Fitting a minibinder to the helical face of an HPt domain

How does a small protein grip a surface where greasy side chains lie among charged and polar ones? It has to cover the former without stranding the latter away from water. That was the problem posed by an HPt domain-containing protein from Marispirochaeta aestuarii.

The target sequence: METPFNQSMLQEIYEGDTDLFMELMEMVQNRVFDDMEEIRTLIRRNEHRQLRHKVHQTKSMLVSIAAGPSVSAAENLEAAVREGRDAEYSSLFSSLVFEIRALIAYYKEGNWRSHF

The starting binder, with 93 residues: MRKVTKEEKKRVLEAFKELLKKYLGGYDEEKGEPIVEPDKTMDNFDKWFDDLMEVVDKITDSEEIKAWIDIQIAKLIVAIFKTRREQRKKLAQ

Structure prediction before any mutation:
């Protein structure tokens, strides 16, 4: 099973500073599920411009914690929104939520420290 | 497929500096790092992110350059947290 974090990117961005990484993870944990509910609402209301903006913002936060699989899921949703492929929004959004739950579960287990 | 030019990188850096002056306390030219006011940086995050997205859209529509810009945004976010932490340590002394 692939880890939810890109090890080489973690090392490049944080340079072994696990306390800094933990600060960024705290910020993500404190807001990411509220952000997911906002995205869900924007999909239901078909608010294209706001949806595109919020998905991109979410992707940027996930890149900052080197969350490779979650970033890929966000990129897929972002591309669908950019291209107006709205039949795919719900499925791609569910994939994004799944990857975010997996990364947070992995983070709480503590094994991410082996990548530092 | 084309690579990010030195001129494009410079334009992105200057745009980041202008946003930092507007929202976050400025940019330390000597260190090459943001100047971050304690307790203010993330209060404005959504707003400065909106402005940043507008600047990025004006610089390029190339996917290769956009991917590089996404990495620079991530590094900026982390640098803001790092600078904020250093400032908190100084205030506690």
């Amino acid at each position: 099973m692939e880890t939810p974090f890109n090890q080489s990117m973690l090392q490049e961005i944080y340079e072994g500073d696990t306390d800094l990484f933990m600060e960024l993870m705290e910020m993500v944990q404190n807001r990411v599920f509220d952000d997911m509910e906002e995205i869900r609402t924007l999909i239901r209301r078909n608010e294209h411009r706001q949806l595109r903006h919020k998905v991109h913002q979410t992707k940027s936060m996930l890149v900052s914690i080197a969350a490779g699989p979650s970033v890929s899921a966000a990129e897929n949703l972002e591309a669908a929104v950019r291209e107006g492929r709205d039949a795919e929004y719900s499925s791609l959004f569910s994939s994004l939520v799944f990857e975010i739950r997996a990364l947070i579960a992995y983070y709480k287990e503590g094994n991410w420290r082996s990548h530092f | 497929m084309r690579k990010v030019t030195k001129e494009e990188k410079k334009r992105v850096l200057e745009a980041f500096k202008e946003l930092l002056k507007k929202y976050l306390g400025g940019y330390d030219e000597e260190k090459g790092e943001p100047i971050v006011e304690p307790d203010k940086t993330m209060d404005n995050f959504d707003k400065w992110f909106d402005d940043l997205m507008e600047v990025v859209d004006k610089i390029t529509d190339s996917e290769e350059i956009k991917a590089w810009i996404d990495i620079q945004i991530a590094k900026l976010i982390v640098a803001i947290f790092k600078t904020r932490r250093e400032q908190r340590k100084k205030l506690a002394q």

All structures and binding changes here were computed, not observed. The binder met the target through its second and third helices. Each mutant was built on the best design so far, the template. Mutations are always in the binder, and the contact partners named are the target's.

The first mutant combined phenylalanine 49 to arginine, aspartate 70 to histidine and alanine 74 to glutamate. Phe49 had rested on His56, Gln57 and Ser60, Asp70 had bonded to His56 and Lys59, and Ala74 had touched Val63 and Ser64. The set was predicted to be highly detrimental to binding. No reliable complex emerged, so no single mutation could be blamed.

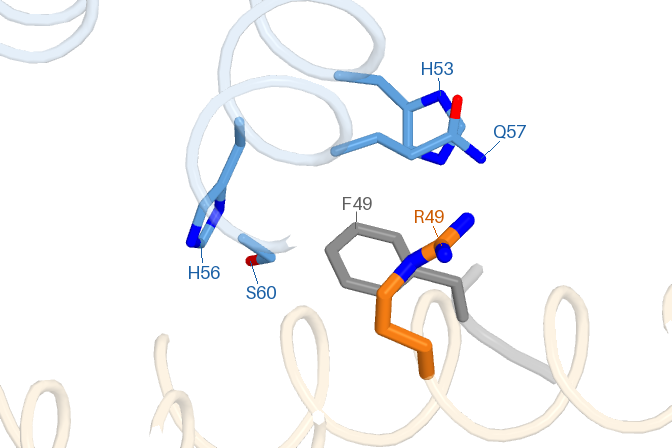
Phenylalanine 49 to arginine, overlaid on the earlier pose near His53, His56, Gln57 and Ser60, with the old side chain gray, the new orange and the target's residues blue. The close-ups each come from a single predicted structure, whose polar contacts are dashed; the text counts only contacts that most of the models share.

Aspartate 70 to phenylalanine, alone, replaced that hydrogen bond to His56 and salt bridge to Lys59. The modelled binder held on more loosely than the template. The ring lay against Lys59 and Val63, apparently a poor trade at this polar spot.

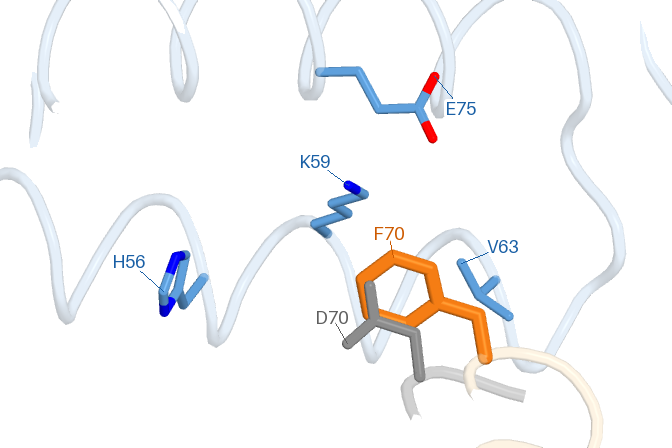
Aspartate 70 to phenylalanine, with the target's His56, Lys59, Val63 and Glu75.

Next came glutamate 63 to lysine, phenylalanine 81 to leucine and arginine 88 to phenylalanine. Glu63 had grazed Arg82, Phe81 had covered Glu23, Leu24 and Met27, and Arg88 had paired with Glu23. The computed verdict was strongly unfavorable. There was no dependable pose to inspect, though both charge changes could have hurt.

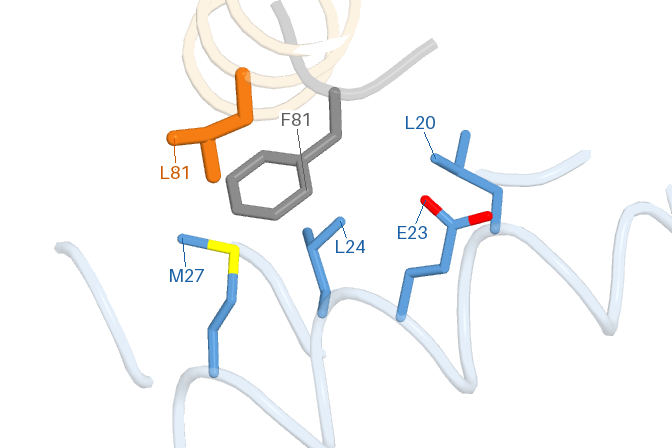
Phenylalanine 81 to leucine, with the target's Leu20, Glu23, Leu24 and Met27.

Alanine 67 to aspartate altered a third-helix residue with no lasting target contact. In the prediction, it favored binding. The aspartate had no steady partner either, so contacts did not explain the gain. This became the template.

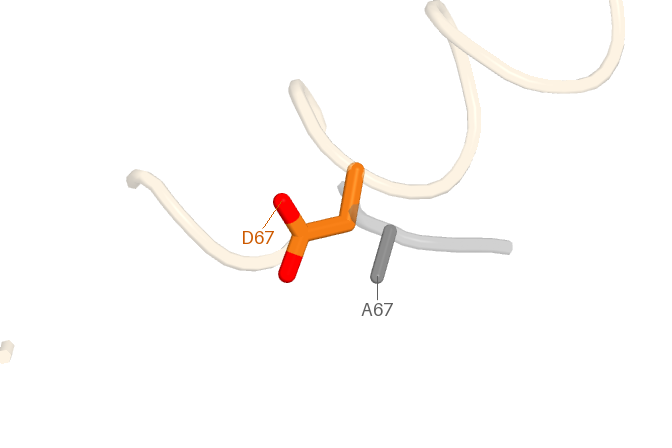
Alanine 67 to aspartate, with no target residue near enough to draw.

Aspartate 57 to tyrosine, glutamate 63 to asparagine and isoleucine 77 to leucine came together. Asp57 had bonded to Arg52 and His53, Glu63 had paired with Arg82, and Ile77 had sat on Met61 and Ser64. Predicted affinity stayed about level, and the template stood. Tyr57 lay on Arg52 and His53 and hydrogen-bonded to His56, Asn63 hydrogen-bonded to Arg82, and Leu77 kept the same neighbors. The new contacts may have offset the lost salt bridges.

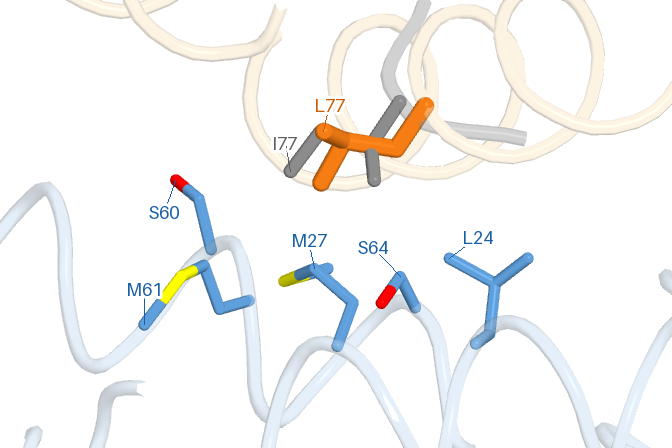
Isoleucine 77 to leucine, with the target's Leu24, Met27, Ser60, Met61 and Ser64.

Alanine 74 to glycine removed the methyl group facing Val63 and Ser64. Binding was expected to be weaker than the template's. Glycine only brushed Ser60 and Ser64, so lost packing may have mattered in this setting.

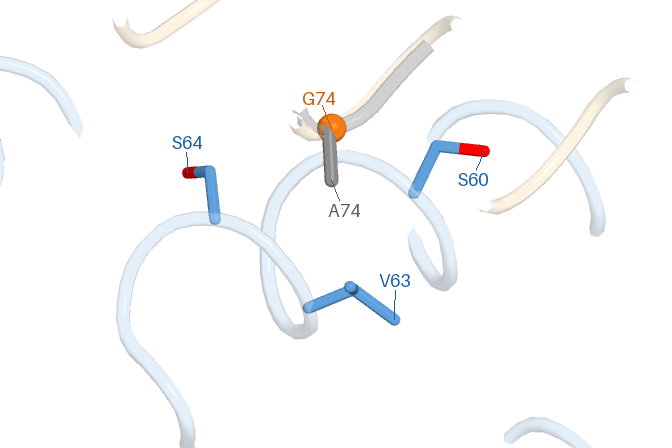
Alanine 74 to glycine, with the target's Ser60, Val63 and Ser64.

Phenylalanine 49 to tryptophan enlarged the ring lying on His56 and Gln57. The model rated it very damaging. Tryptophan touched Gln57 and Ser60 but left His56, while the binder's Met42, Asp57 and Ile77 lost contacts with Met27, His53 and Met61. The larger ring probably disturbed the fit across both helices.

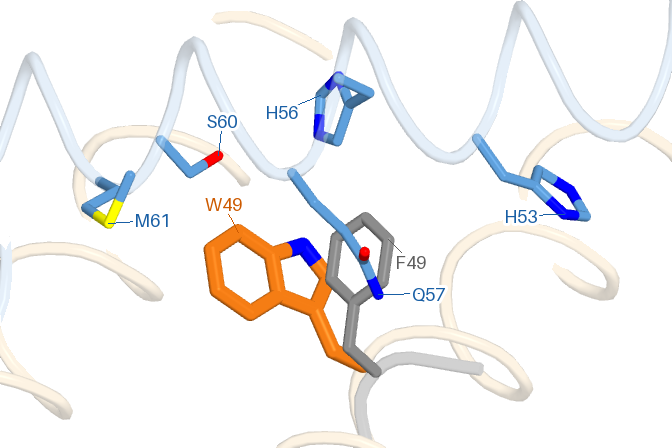
Phenylalanine 49 to tryptophan, with the target's His53, His56, Gln57, Ser60 and Met61.

Aspartate 46 to glutamate lengthened a side chain that formed a salt bridge with Arg31 and a hydrogen bond with Gln57. The predicted grip was far looser. Glutamate merely skimmed Arg31, Lys54 and Gln57, and the binder's Met42 and Ile77 again lost packing. The charge was unchanged, which suggested that reach mattered.

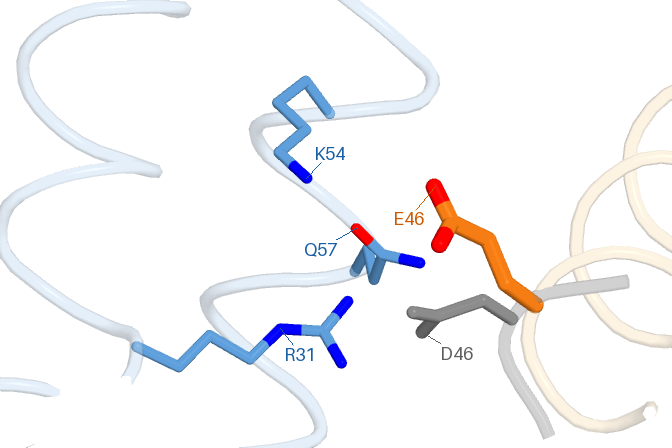
Aspartate 46 to glutamate, with the target's Arg31, Lys54 and Gln57.

Lysine 66 to phenylalanine changed a positive residue that sat near Arg52. The computed verdict was favorable, making this the template. The ring settled against His56, plausibly exchanging repulsion for useful packing.

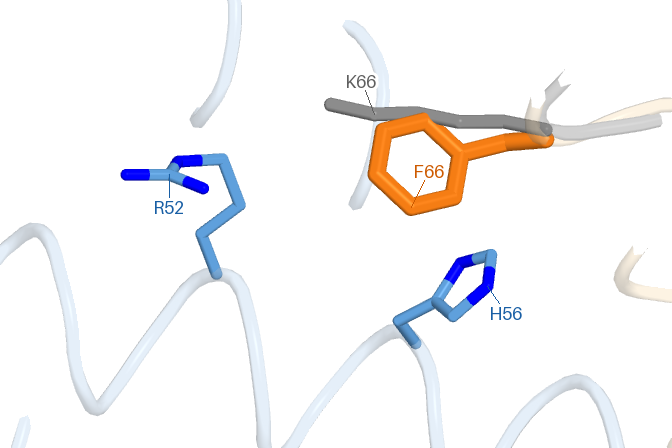
Lysine 66 to phenylalanine, with the target's Arg52 and His56.

The next mutant joined lysine 58 to glutamate, aspartate 70 to serine and phenylalanine 81 to isoleucine. Lys58 had no steady partner, Asp70 bonded to His56 and Lys59 but lay near the negative Glu78, and Phe81 covered Glu23, Leu24 and Met27. Together they were predicted to favor binding, and all were kept. Glu58 stayed clear of the target, Ser70 made only light contact, and Ile81 covered the same patch. The binder's Asp57 also gained a salt bridge to Arg49. Relief of repulsion from Glu78 may have helped, but no mutation was isolated.

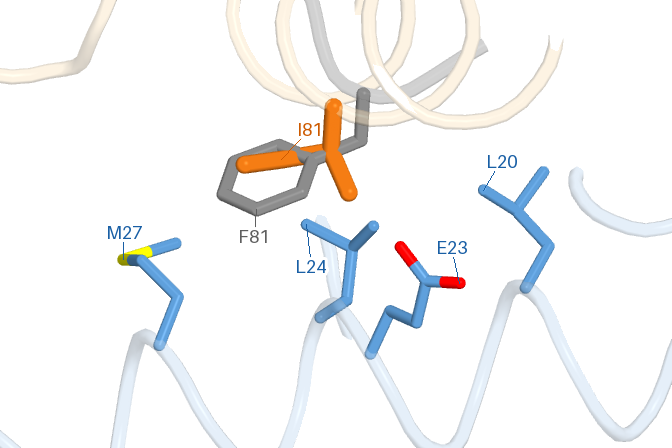
Phenylalanine 81 to isoleucine, with the target's Leu20, Glu23, Leu24 and Met27.

Phenylalanine 49 to arginine returned, with isoleucine 69 to valine and arginine 88 to histidine. Phe49 had lain on His53, His56 and Gln57, Ile69 had grazed His56, and Arg88 had paired with Glu23. Predicted affinity went down. Val69 packed against His56, but His88 had no steady partner, and the binder's new arginine sat near the positive Arg31 and Lys54. Both that repulsion and the missing salt bridge could have contributed.

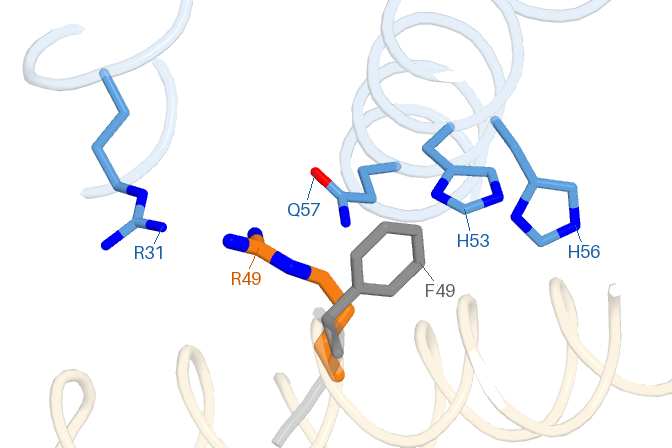
Phenylalanine 49 to arginine, with the target's Arg31, His53, His56 and Gln57.

Glutamate 29 to aspartate, in a loop, and arginine 84 to alanine changed residues without steady partners, while isoleucine 81 to phenylalanine restored the ring over Glu23, Leu24 and Met27. Binding was expected to be on par with the template's, so none was kept. Phe81 touched the same residues, although the binder's Arg85 lost some packing. Either hydrophobic side chain seemed to suit position 81.

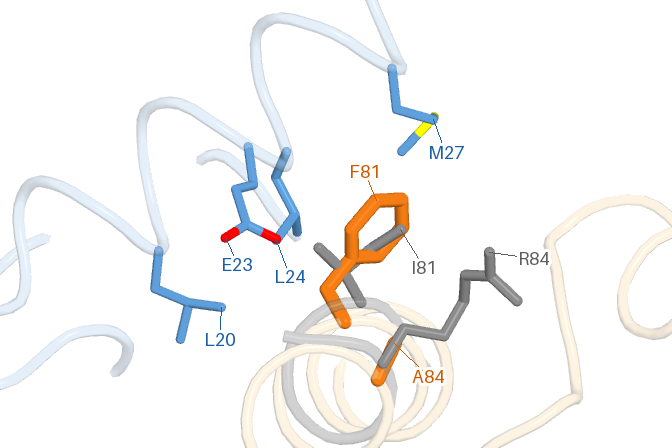
Isoleucine 81 to phenylalanine and arginine 84 to alanine, with the target's Leu20, Glu23, Leu24 and Met27.

Then came aspartate 46 to arginine, phenylalanine 66 to methionine and isoleucine 77 to threonine. Asp46 had held Arg31 and Gln57, Phe66 had touched His56 and Arg82, and Ile77 had covered Met61 and Ser64. The combination was predicted to be severely detrimental, and gave no trustworthy pose. A positive charge facing Arg31 was one suspect, but the other mutations could have shared the blame.

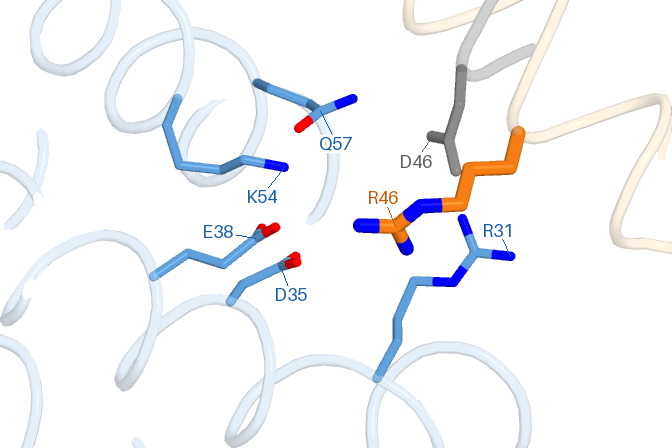
Aspartate 46 to arginine, with the target's Arg31, Asp35, Glu38, Lys54 and Gln57.

Another mutant carried methionine 53 to tyrosine, aspartate 57 to alanine and alanine 74 to threonine. Met53 had lain on His53 and His56, Asp57 had bonded to Arg49, Arg52 and His53, and Ala74 had met Val63 and Ser64. The modelled binder held on much more loosely. Its pose changed, putting Tyr53 on Gln57 and Ser60 and Thr74 on Ile13, with Ala57 still beside Arg49 and His53. Added bulk and lost salt bridges may together have unseated it.

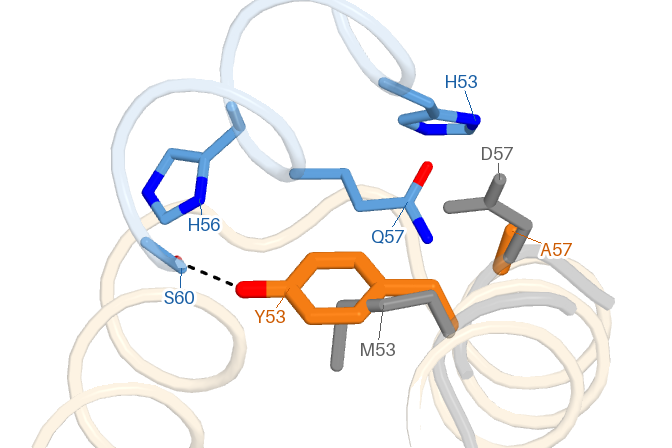
Methionine 53 to tyrosine and aspartate 57 to alanine, with the old binder overlaid on the new pose near the target's His53, His56, Gln57 and Ser60.

Valine 4 to arginine, in the first helix, and isoleucine 71 to valine accompanied alanine 74 to glycine. Only Ala74 had steady contacts, with Val63 and Ser64. The predicted verdict was favorable, and this became the template. Arg4 had no partner, Val71 grazed Val63, Gly74 brushed Ser60 and Ser64, and the binder's Val78 regained contact with Ile13. Contacts did not readily explain the gain. Since glycine alone had hurt an earlier template, its effect may have depended on context, or the other mutations outweighed it.

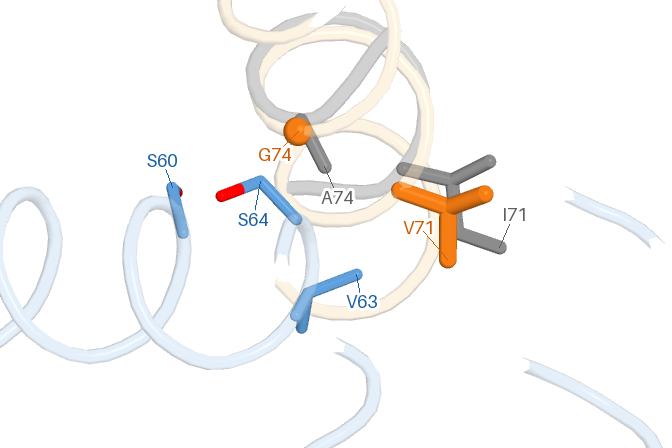
Alanine 74 to glycine and isoleucine 71 to valine, with the target's Ser60, Val63 and Ser64.

Aspartate 46 to glycine removed the side chain holding Arg31 and Gln57. In the model, this strongly disfavored binding. The pose shifted, and this position kept only a backbone hydrogen bond to Arg31, suggesting that the aspartate had anchored the second helix.

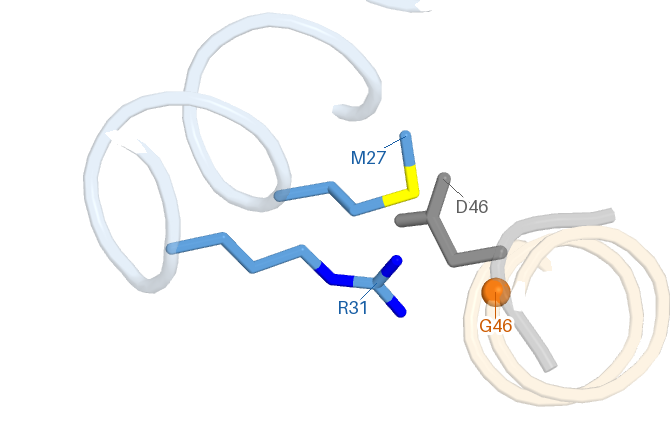
Aspartate 46 to glycine, with the old binder overlaid on the new pose near the target's Met27 and Arg31.

The best design overall therefore carried Arg4, Glu58, Phe66, Asp67, Ser70, Val71, Gly74 and Ile81. It was predicted to bind far better than the start, with a confidently modelled interface in which Asp67 now paired with Lys59.

Its sequence: MRKRTKEEKKRVLEAFKELLKKYLGGYDEEKGEPIVEPDKTMDNFDKWFDDLMEVVDEITDSEEIFDWISVQIGKLIVAIIKTRREQRKKLAQ

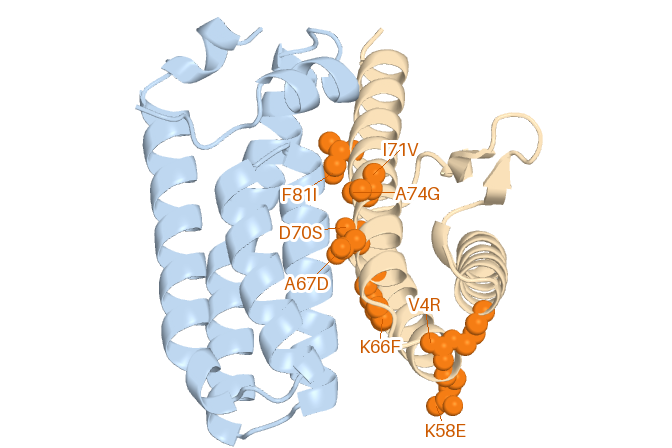
The final complex, with the target pale blue, the binder pale orange and the side chains that differ from the start as orange spheres.

What did this target want? On the binder's second helix, the predictions favored aspartate at 46 for Arg31 and Gln57, and phenylalanine at 49 against His53, His56 and Gln57. Met53 covered the same histidines, and Asp57 met Arg49 and Arg52. On the third helix, they favored phenylalanine over lysine at 66, and were compatible with a small polar residue at 70 and a tiny one at 74. Hydrophobic residues at 77, 78 and 81 covered Met61, Ile13, Tyr14, Leu24 and Met27, with Arg85 and Arg88 pairing with Asp17 and Glu23. The predictions argued against lengthening or removing the side chain at 46, against tryptophan at 49 or phenylalanine at 70, and against positive charges near the target's arginines.